User: The target is a macro domain-containing protein, or possibly one domain of it. Where does this minibinder sit on it?

Target sequence: MQVTVGKSKLELVQGDITQQDTEAVVNAANPSLLGGGGVDGAIHRAGGPQILEECRKIGGCPPGEARITSGGRLKAKYVIHTVGPIYHGGTKGEAEILASAYRSSLKLASERGIKSVAFPSISTGAYGYPIELAAPIALRTAMDYLQAHPEVEWVRFVLFGKSAYEAYEETLKGLLEG

Starting binder: GLEELEAQLDIMEDIAQHFLINGNQAVAEYEAAVEEGDEDAEEILAFLKEMMELNSEFFARMLKKMAREYEELKREAQ

The two are predicted to dock like this:
Amino acid sequence: MQVTVGKSKLELVQGDITQQDTEAVVNAANPSLLGGGGVDGAIHRAGGPQILEECRKIGGCPPGEARITSGGRLKAKYVIHTVGPIYHGGTKGEAEILASAYRSSLKLASERGIKSVAFPSISTGAYGYPIELAAPIALRTAMDYLQAHPEVEWVRFVLFGKSAYEAYEETLKGLLEG
Amino acid sequence: GLEELEAQLDIMEDIAQHFLINGNQAVAEYEAAVEEGDEDAEEILAFLKEMMELNSEFFARMLKKMAREYEELKREAQ
């Protein structure tokens, strides 16, 4: 599914974040930036040791913020590492932190002249964010950013499974109708 | 302020604990796969153990630093 937002494209695909050919891919990192499981582990394994070496020099990233490294052996030239929230029922500022993770990543892309960015679904894996609550935050944040920032020409959400893809697709259709 | 720093410390502690619990579970799962002869799991297990060590060192240092900053600010607000 692909739509126009301002002068830019917003795209949903089912696939593997490590295989994307956008200029940047976003890593769902933890605050250490030193790797982990899930998307984070897959990016470090596919991208090779250069990404970790660069992350060590950065020295961490608070929740809601983002940092940038090279893409190592990935097709993408850059990895933008961002930290989403662990979900605890929505009463601890999780929505604001999640939106900030997407916004901070897109701001780094703008600052570096990066025109195309691929996102995973941040926090909806081990961090437990219900996808029906996370998808509208992700999509609203990206759409609002693209409307204001035409220098980012393409945002792709890369959903690992069919269930996640369908949740994002239904959410996006609802946002376009409203 | 103190309230914001306390909340940041609580969030960091939560993430550190979450990482440790999930990492130990993943290590156990890959160790079982290696015992069953999965050659691909051997390389992933080695990678995971390295990540666990690096992350544990980072979180220990960061939490100690944040706790010290909190106590200093608390004393100054006294």
């Amino acid at each position: 599914m692909q739509v126009t937002v301002g002068k830019s494209k917003l795209e949903l695909v089912q696939g593997d974040i490590t295989q994307q050919d956008t200029e940047a891919v976003v890593n769902a990192a933890n605050p250490s930036l030193l790797g982990g499981g899930g998307v984070d582990g897959a990016i470090h394994r596919a991208g090779g040791p250069q990404i970790l070496e660069e992350c060590r020099k950065i020295g961490g990233c608070p929740p809601g913020e983002a940092r940038i490294t090279s893409g190592g052996r990935l097709k993408a030239k850059y990895v933008i590492h961002t930290v989403g929230p662990i979900y605890h029922g929505g009463t601890k500022g999780e929505a604001e932190i999640l939106a900030s993770a997407y916004r901070s990543s897109l701001k780094l892309a703008s600052e570096r002249g990066i025109k195309s960015v691929a996102f995973p679904s941040i926090s909806t894996g081990a961090y437990g964010y219900p996808i029906e609550l996370a998808a509208p935050i992700a999509l609203r944040t990206a759409m609002d950013y693209l409307q204001a920032h035409p220098e980012v020409e393409w945002v792709r959400f890369v959903l690992f499974g069919k269930s996640a893809y369908e949740a994002y697709e239904e959410t996006l259709k609802g946002l376009l109708e409203g | 302020g103190l309230e914001e720093l306390e909340a940041q410390l609580d969030i960091m502690e939560d993430i550190a604990q979450h990482f440790l619990i999930n990492g130990n579970q993943a290590v156990a799962e890959y160790e079982a796969a290696v015992e069953e002869g999965d050659e691909d799991a051997e390389e992933i297990l080695a990678f995971l153990k390295e990540m666990m060590e690096l992350n544990s060192e980072f979180f220990a240092r960061m939490l100690k630093k944040m706790a010290r900053e909190y106590e200093e600010l608390k004393r100054e607000a006294q």

Advisor: The site is mostly target loops, including N30 to G36, G84 to H88, and A126 and Y127, beside a helix bearing H44 and R45. The binder faces it with helix 1, including M12 to F19, and helix 2, including I44 to F59. All structures and outcomes here are computed predictions, not assay results.

User: Should binder substitution F58Y be considered a gain-of-binding mutant?

Advisor: No, it is predicted to be neutral. Tyrosine keeps the ring against target P31, S32 and L34 but loses G60, and its hydroxyl finds no hydrogen bond with the target. F58 stays.

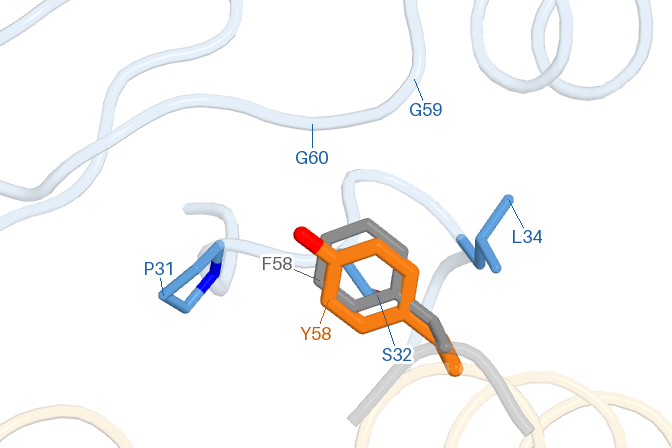
F58Y beside target P31, S32 and L34, with the old side chain gray, the new one orange and target residues blue. In every panel, a dashed line is a polar contact in that particular model; the text goes by what most predictions agree on, which may be fewer bonds.

User: Do F47L and L54I together make a better or a worse binder?

Advisor: A worse binder, as modelled. F47 lies against target G41, H44 and R45, while leucine reaches only R45. I54 keeps target L34 and adds L52 and R56. Losing the ring may outweigh that gain, but neither substitution is tested alone.

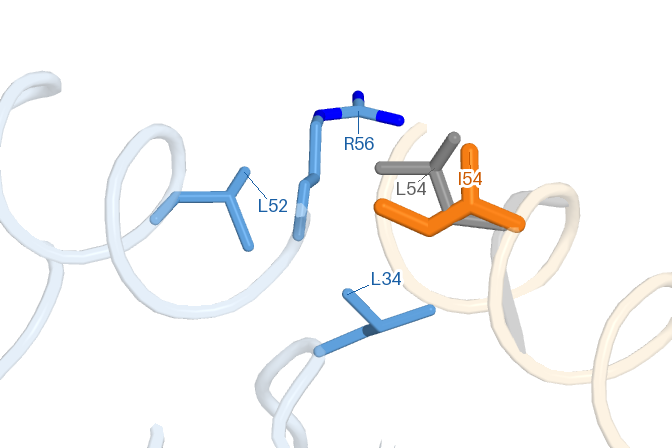
L54I with target L34, L52 and R56.

User: For D14M, which way does binding move?

Advisor: Downward: predicted binding deteriorates. Aspartate hydrogen-bonds to target H88. Methionine touches H88 and I86 without that bond, which suggests the polar link is worth more than added nonpolar contact.

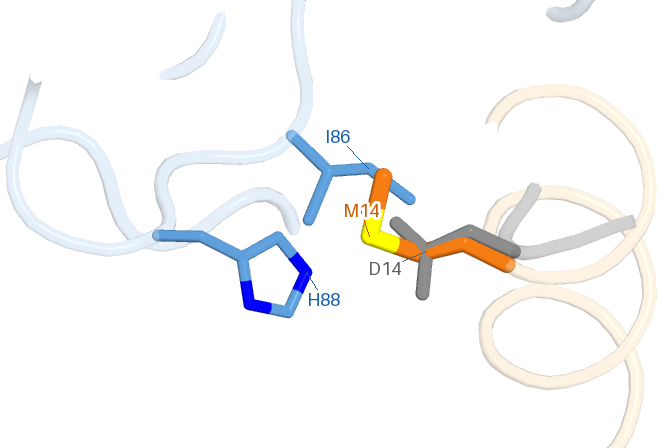
D14M beside target I86 and H88.

User: Does I15V count as a gain in binding?

Advisor: No, computed binding is about the same. Valine is one carbon smaller yet still meets target P31 and I86, so that carbon seems to add little. I15 is retained.

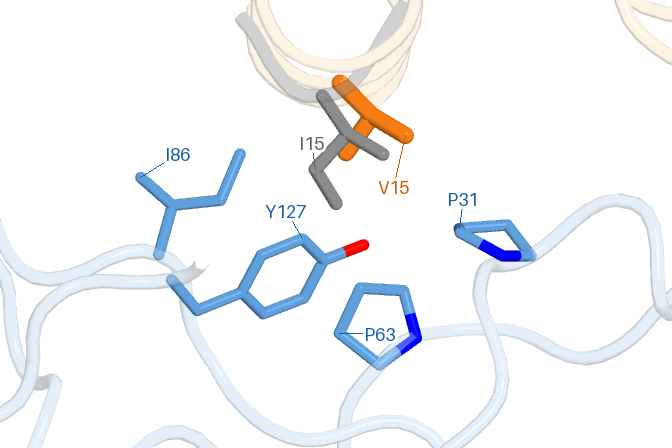
I15V among target P31, P63, I86 and Y127.

User: Is the binder better or worse with I11K and F47M?

Advisor: Neither; it is predicted to stay comparable, and the pair is not kept. Position 11 is peripheral, grazing target P63 as isoleucine and K92 and I97 as lysine. M47 loses target G41 but holds H44 and R45, so flexible methionine may cover much of the ring's surface.

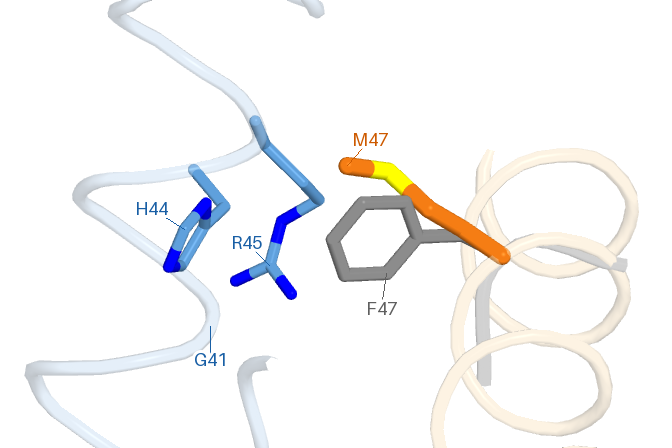
F47M with target G41, H44 and R45.

User: What direction does binding take with M12F?

Advisor: Downward, in the prediction. Both side chains rest on target P31. Binder F59 loses target S32, but that also happens in neutral mutants, so the contacts do not explain the decline.

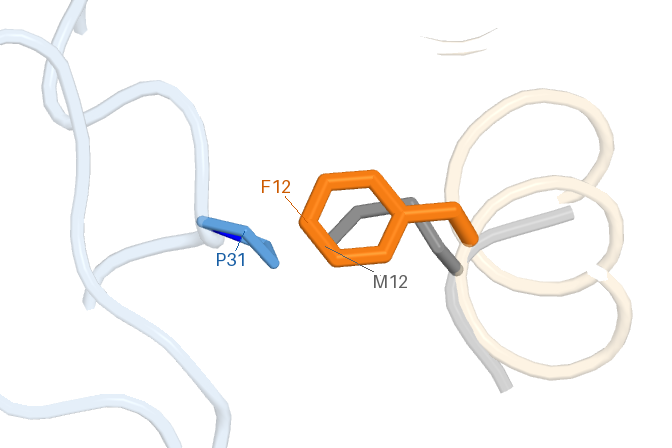
M12F next to target P31.

User: Should F47R with N55L be considered a gain?

Advisor: No, predicted binding falls sharply. N55 hydrogen-bonds to target N30 and S32 and the backbone of L34 and G35; leucine has no polar group and merely brushes S32. R47 finds no stable contact, perhaps repelled by target R45. The binder shifts, and its H18 leaves target A126 and Y127. Either substitution could be responsible.

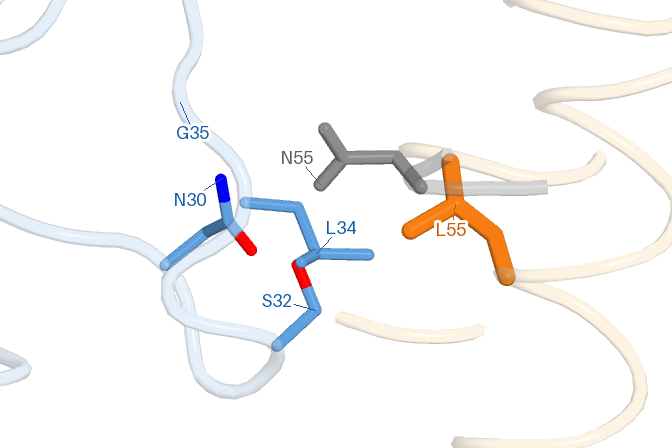
N55L with target N30, S32, L34 and G35.

User: Does L54K make a better or a worse binder?

Advisor: A far worse one, by prediction. Leucine sits against target L34, which lysine hardly reaches, and binder F19 loses target G36. A charged side chain probably suits this hydrophobic patch poorly, especially near target R56.

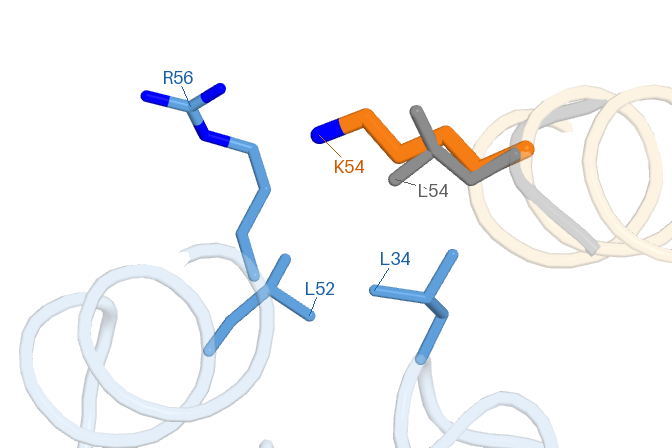
L54K near target L34, L52 and R56.

User: For M12S with H18F, which way does binding go?

Advisor: Steeply downward, as computed. Serine gives up target P31 and only skims P63. F18 still lies against target I86, A126 and Y127, but cannot make histidine's hydrogen bond to the A126 backbone. Both losses are plausible causes, and this mutant cannot separate them.

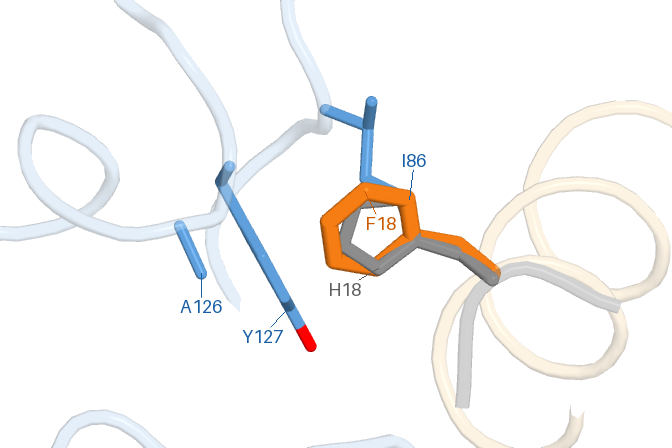
H18F beside target I86, A126 and Y127.

User: Is M51F a gain-of-binding mutant?

Advisor: Yes, it is predicted to gain binding. Methionine contacts target G35, whereas phenylalanine spans G35, G36 and H44, although binder F47 gives up H44. Glycines leave their backbone exposed, which likely suits a flat ring. M51F is carried forward in the best design so far.

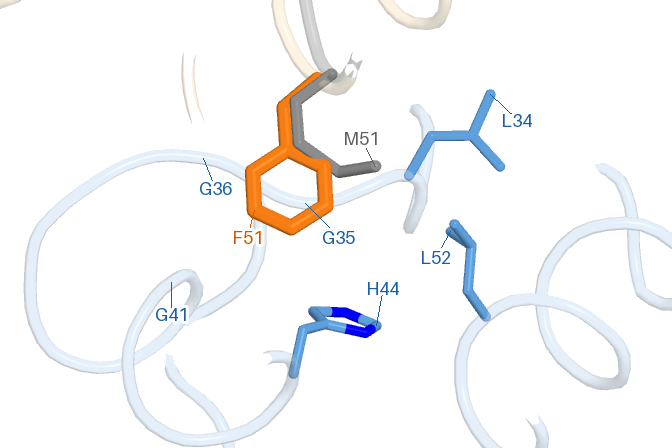
M51F with target G35, G36 and H44.

User: On that background, do D14E and F59Y make it better or worse?

Advisor: Neither; modelled binding stays comparable. Glutamate preserves the hydrogen bond to target H88 and reaches I86, which binder I15 loses. Y59 stays against target S32 and adds hydrogen bonds to N30 and the S32 backbone. The extra bonds bring no net benefit in this pair, which is not kept.

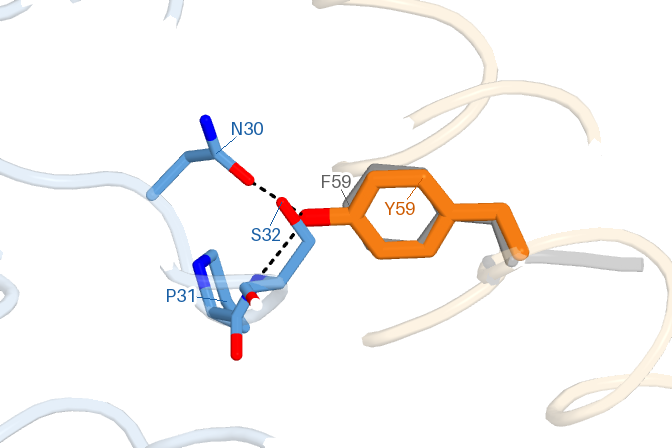
F59Y beside target N30, P31 and S32.

User: What is the direction of any change with F19Y?

Advisor: Downward: expected binding weakens. Either ring lies on target G36, so the contacts offer no explanation. The hydroxyl might shed water without gaining a partner, but that is conjecture.

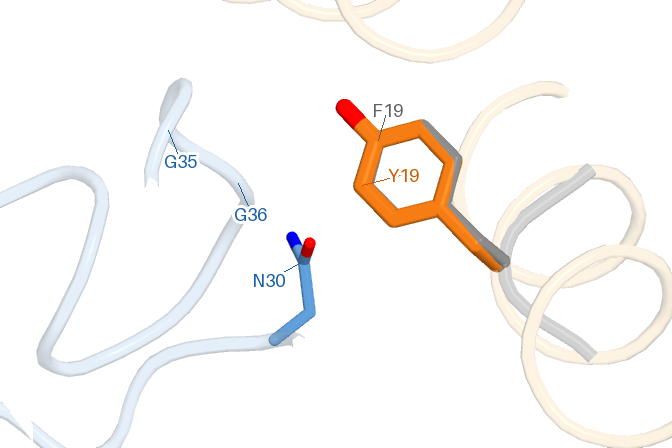
F19Y near target N30, G35 and G36.

User: Should N55E be considered a gain?

Advisor: No, a large loss is predicted, with no reliable placement of the binder. Asparagine's amide can both donate and accept hydrogen bonds in the target's N30 to G35 loop. Glutamate is longer, charged and unable to donate. Together with the mutant containing N55L, this points to a need for the amide.

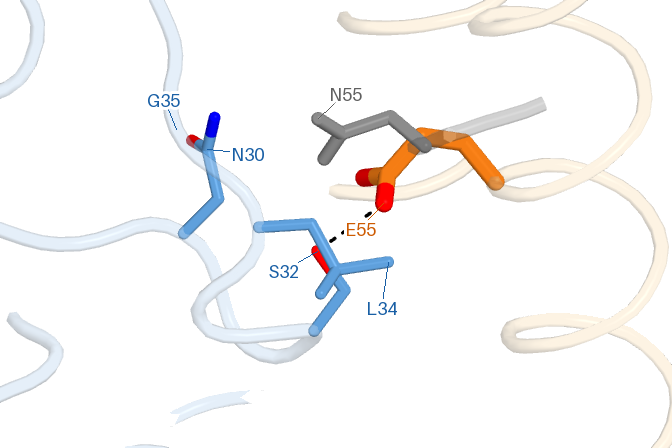
N55E with target N30, S32, L34 and G35.

User: Does F59L give a better or a worse binder?

Advisor: A much worse binder, as predicted. F59 rests against target S32; with leucine, the bound arrangement is too uncertain to read contacts from. Leucine is also hydrophobic, so the ring's size or shape probably matters.

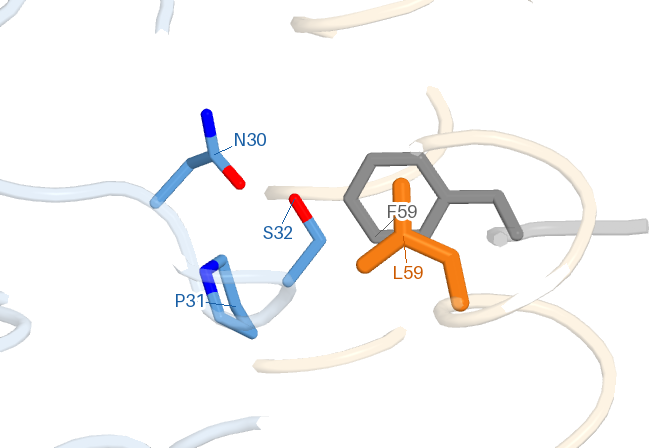
F59L near target N30, P31 and S32.

User: Which way does E50F move binding?

Advisor: Far downward in the prediction, leaving no dependable binding geometry. E50 only grazes target L52, so its contacts do not account for this. Replacing a presumably exposed charge with an oily ring might favor competing arrangements.

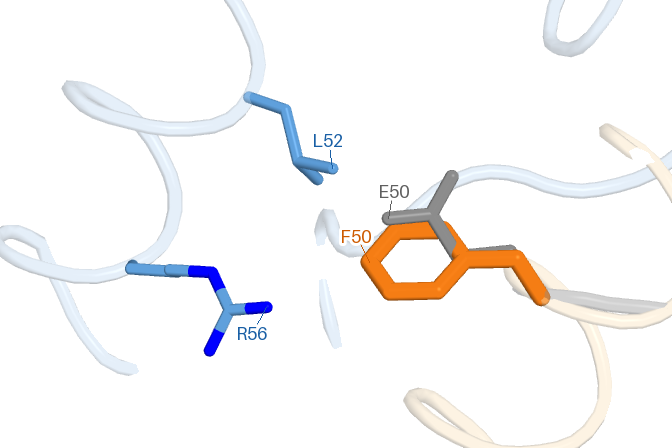
E50F laid onto the earlier design's pose, with target L52 and R56.

User: Do L54Y and F58E together gain binding?

Advisor: No, computed binding drops heavily, and the binder's position becomes uncertain. In the best design so far, L54 meets target L34, L52 and R56, while F58 covers P31, S32, L34 and G60. Tyrosine may crowd the former patch, and glutamate may put charge on the largely nonpolar latter one; their shares are unknown.

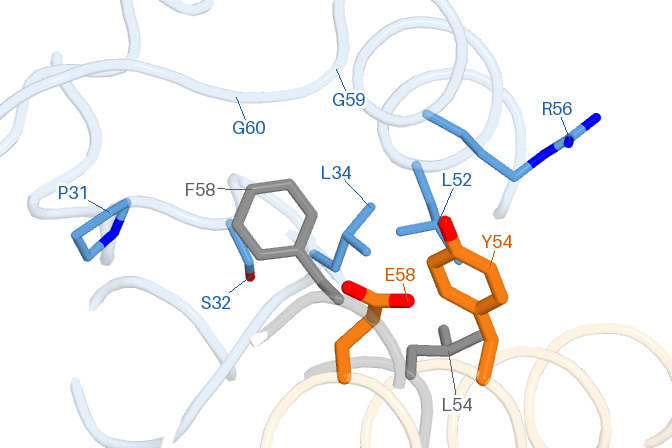
L54Y and F58E with target P31, L34, L52, R56 and G60.

User: Is the binder better or worse with F59M?

Advisor: Far worse, as modelled, with no trustworthy bound structure. Methionine's flexibility apparently cannot replace the ring against target S32. Since leucine also fails and the mutant containing tyrosine holds level, this position seems to need an aromatic side chain.

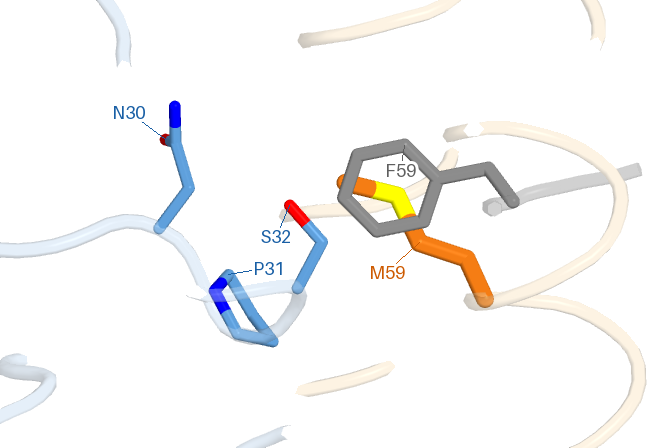
F59M beside target N30, P31 and S32.

User: For I15Y with F58W, which way does binding move?

Advisor: Upward: predicted binding improves, and both are kept. Y15 retains target P31 and I86, extends to P63, V83 and Y127, and hydrogen-bonds to the G84 backbone. W58 retains target P31, S32 and L34, trades G60 for G59, and hydrogen-bonds to the G59 backbone. Each combines a larger surface with a donor group, which plausibly suits these loops, but neither can take sole credit.

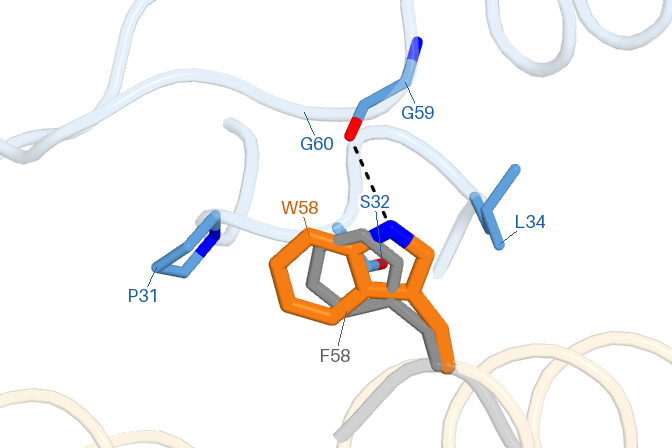
F58W with target P31, S32, L34, G59 and G60.

User: Which design is best overall?

Advisor: The one carrying I15Y, M51F and F58W. It is predicted to bind far better than the start, with a confidently modelled interface.

Its sequence: GLEELEAQLDIMEDYAQHFLINGNQAVAEYEAAVEEGDEDAEEILAFLKEFMELNSEWFARMLKKMAREYEELKREAQ

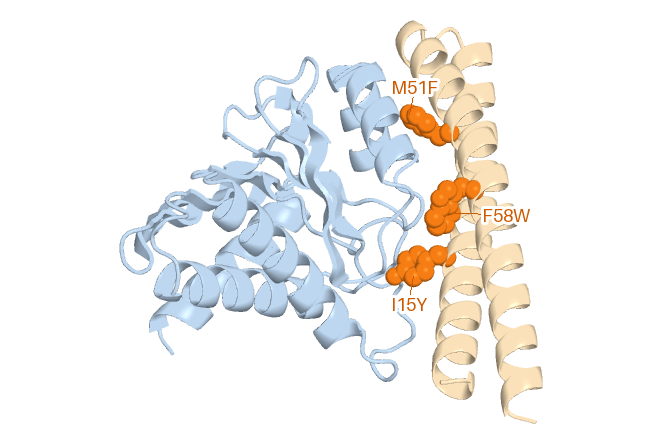
The final complex, with the target pale blue, the binder pale orange and the I15Y, M51F and F58W side chains as orange spheres.

User: What does this target want from a binder?

Advisor: The predictions favor aromatic rings laid over its loops, with hydrogen bonds to their backbone. On binder helix 2, that means the N55 amide in the target's N30 to G35 loop, surrounded by F51 over the glycines, hydrophobic L54, and rings at 58 and 59. Position 47 appears to accept phenylalanine or methionine near target R45.

On helix 1, they favor Y15, as tested together with W58, an acid at 14 for target H88, methionine at 12, phenylalanine at 19, and probably histidine at 18 for the target's A126 backbone.

They argue against glutamate at 55, lysine at 54, leucine or methionine at 59, and trading hydrogen-bonding side chains for nonpolar ones. Nor is added bulk favored everywhere: avoid phenylalanine at 12 or 50 and tyrosine at 19.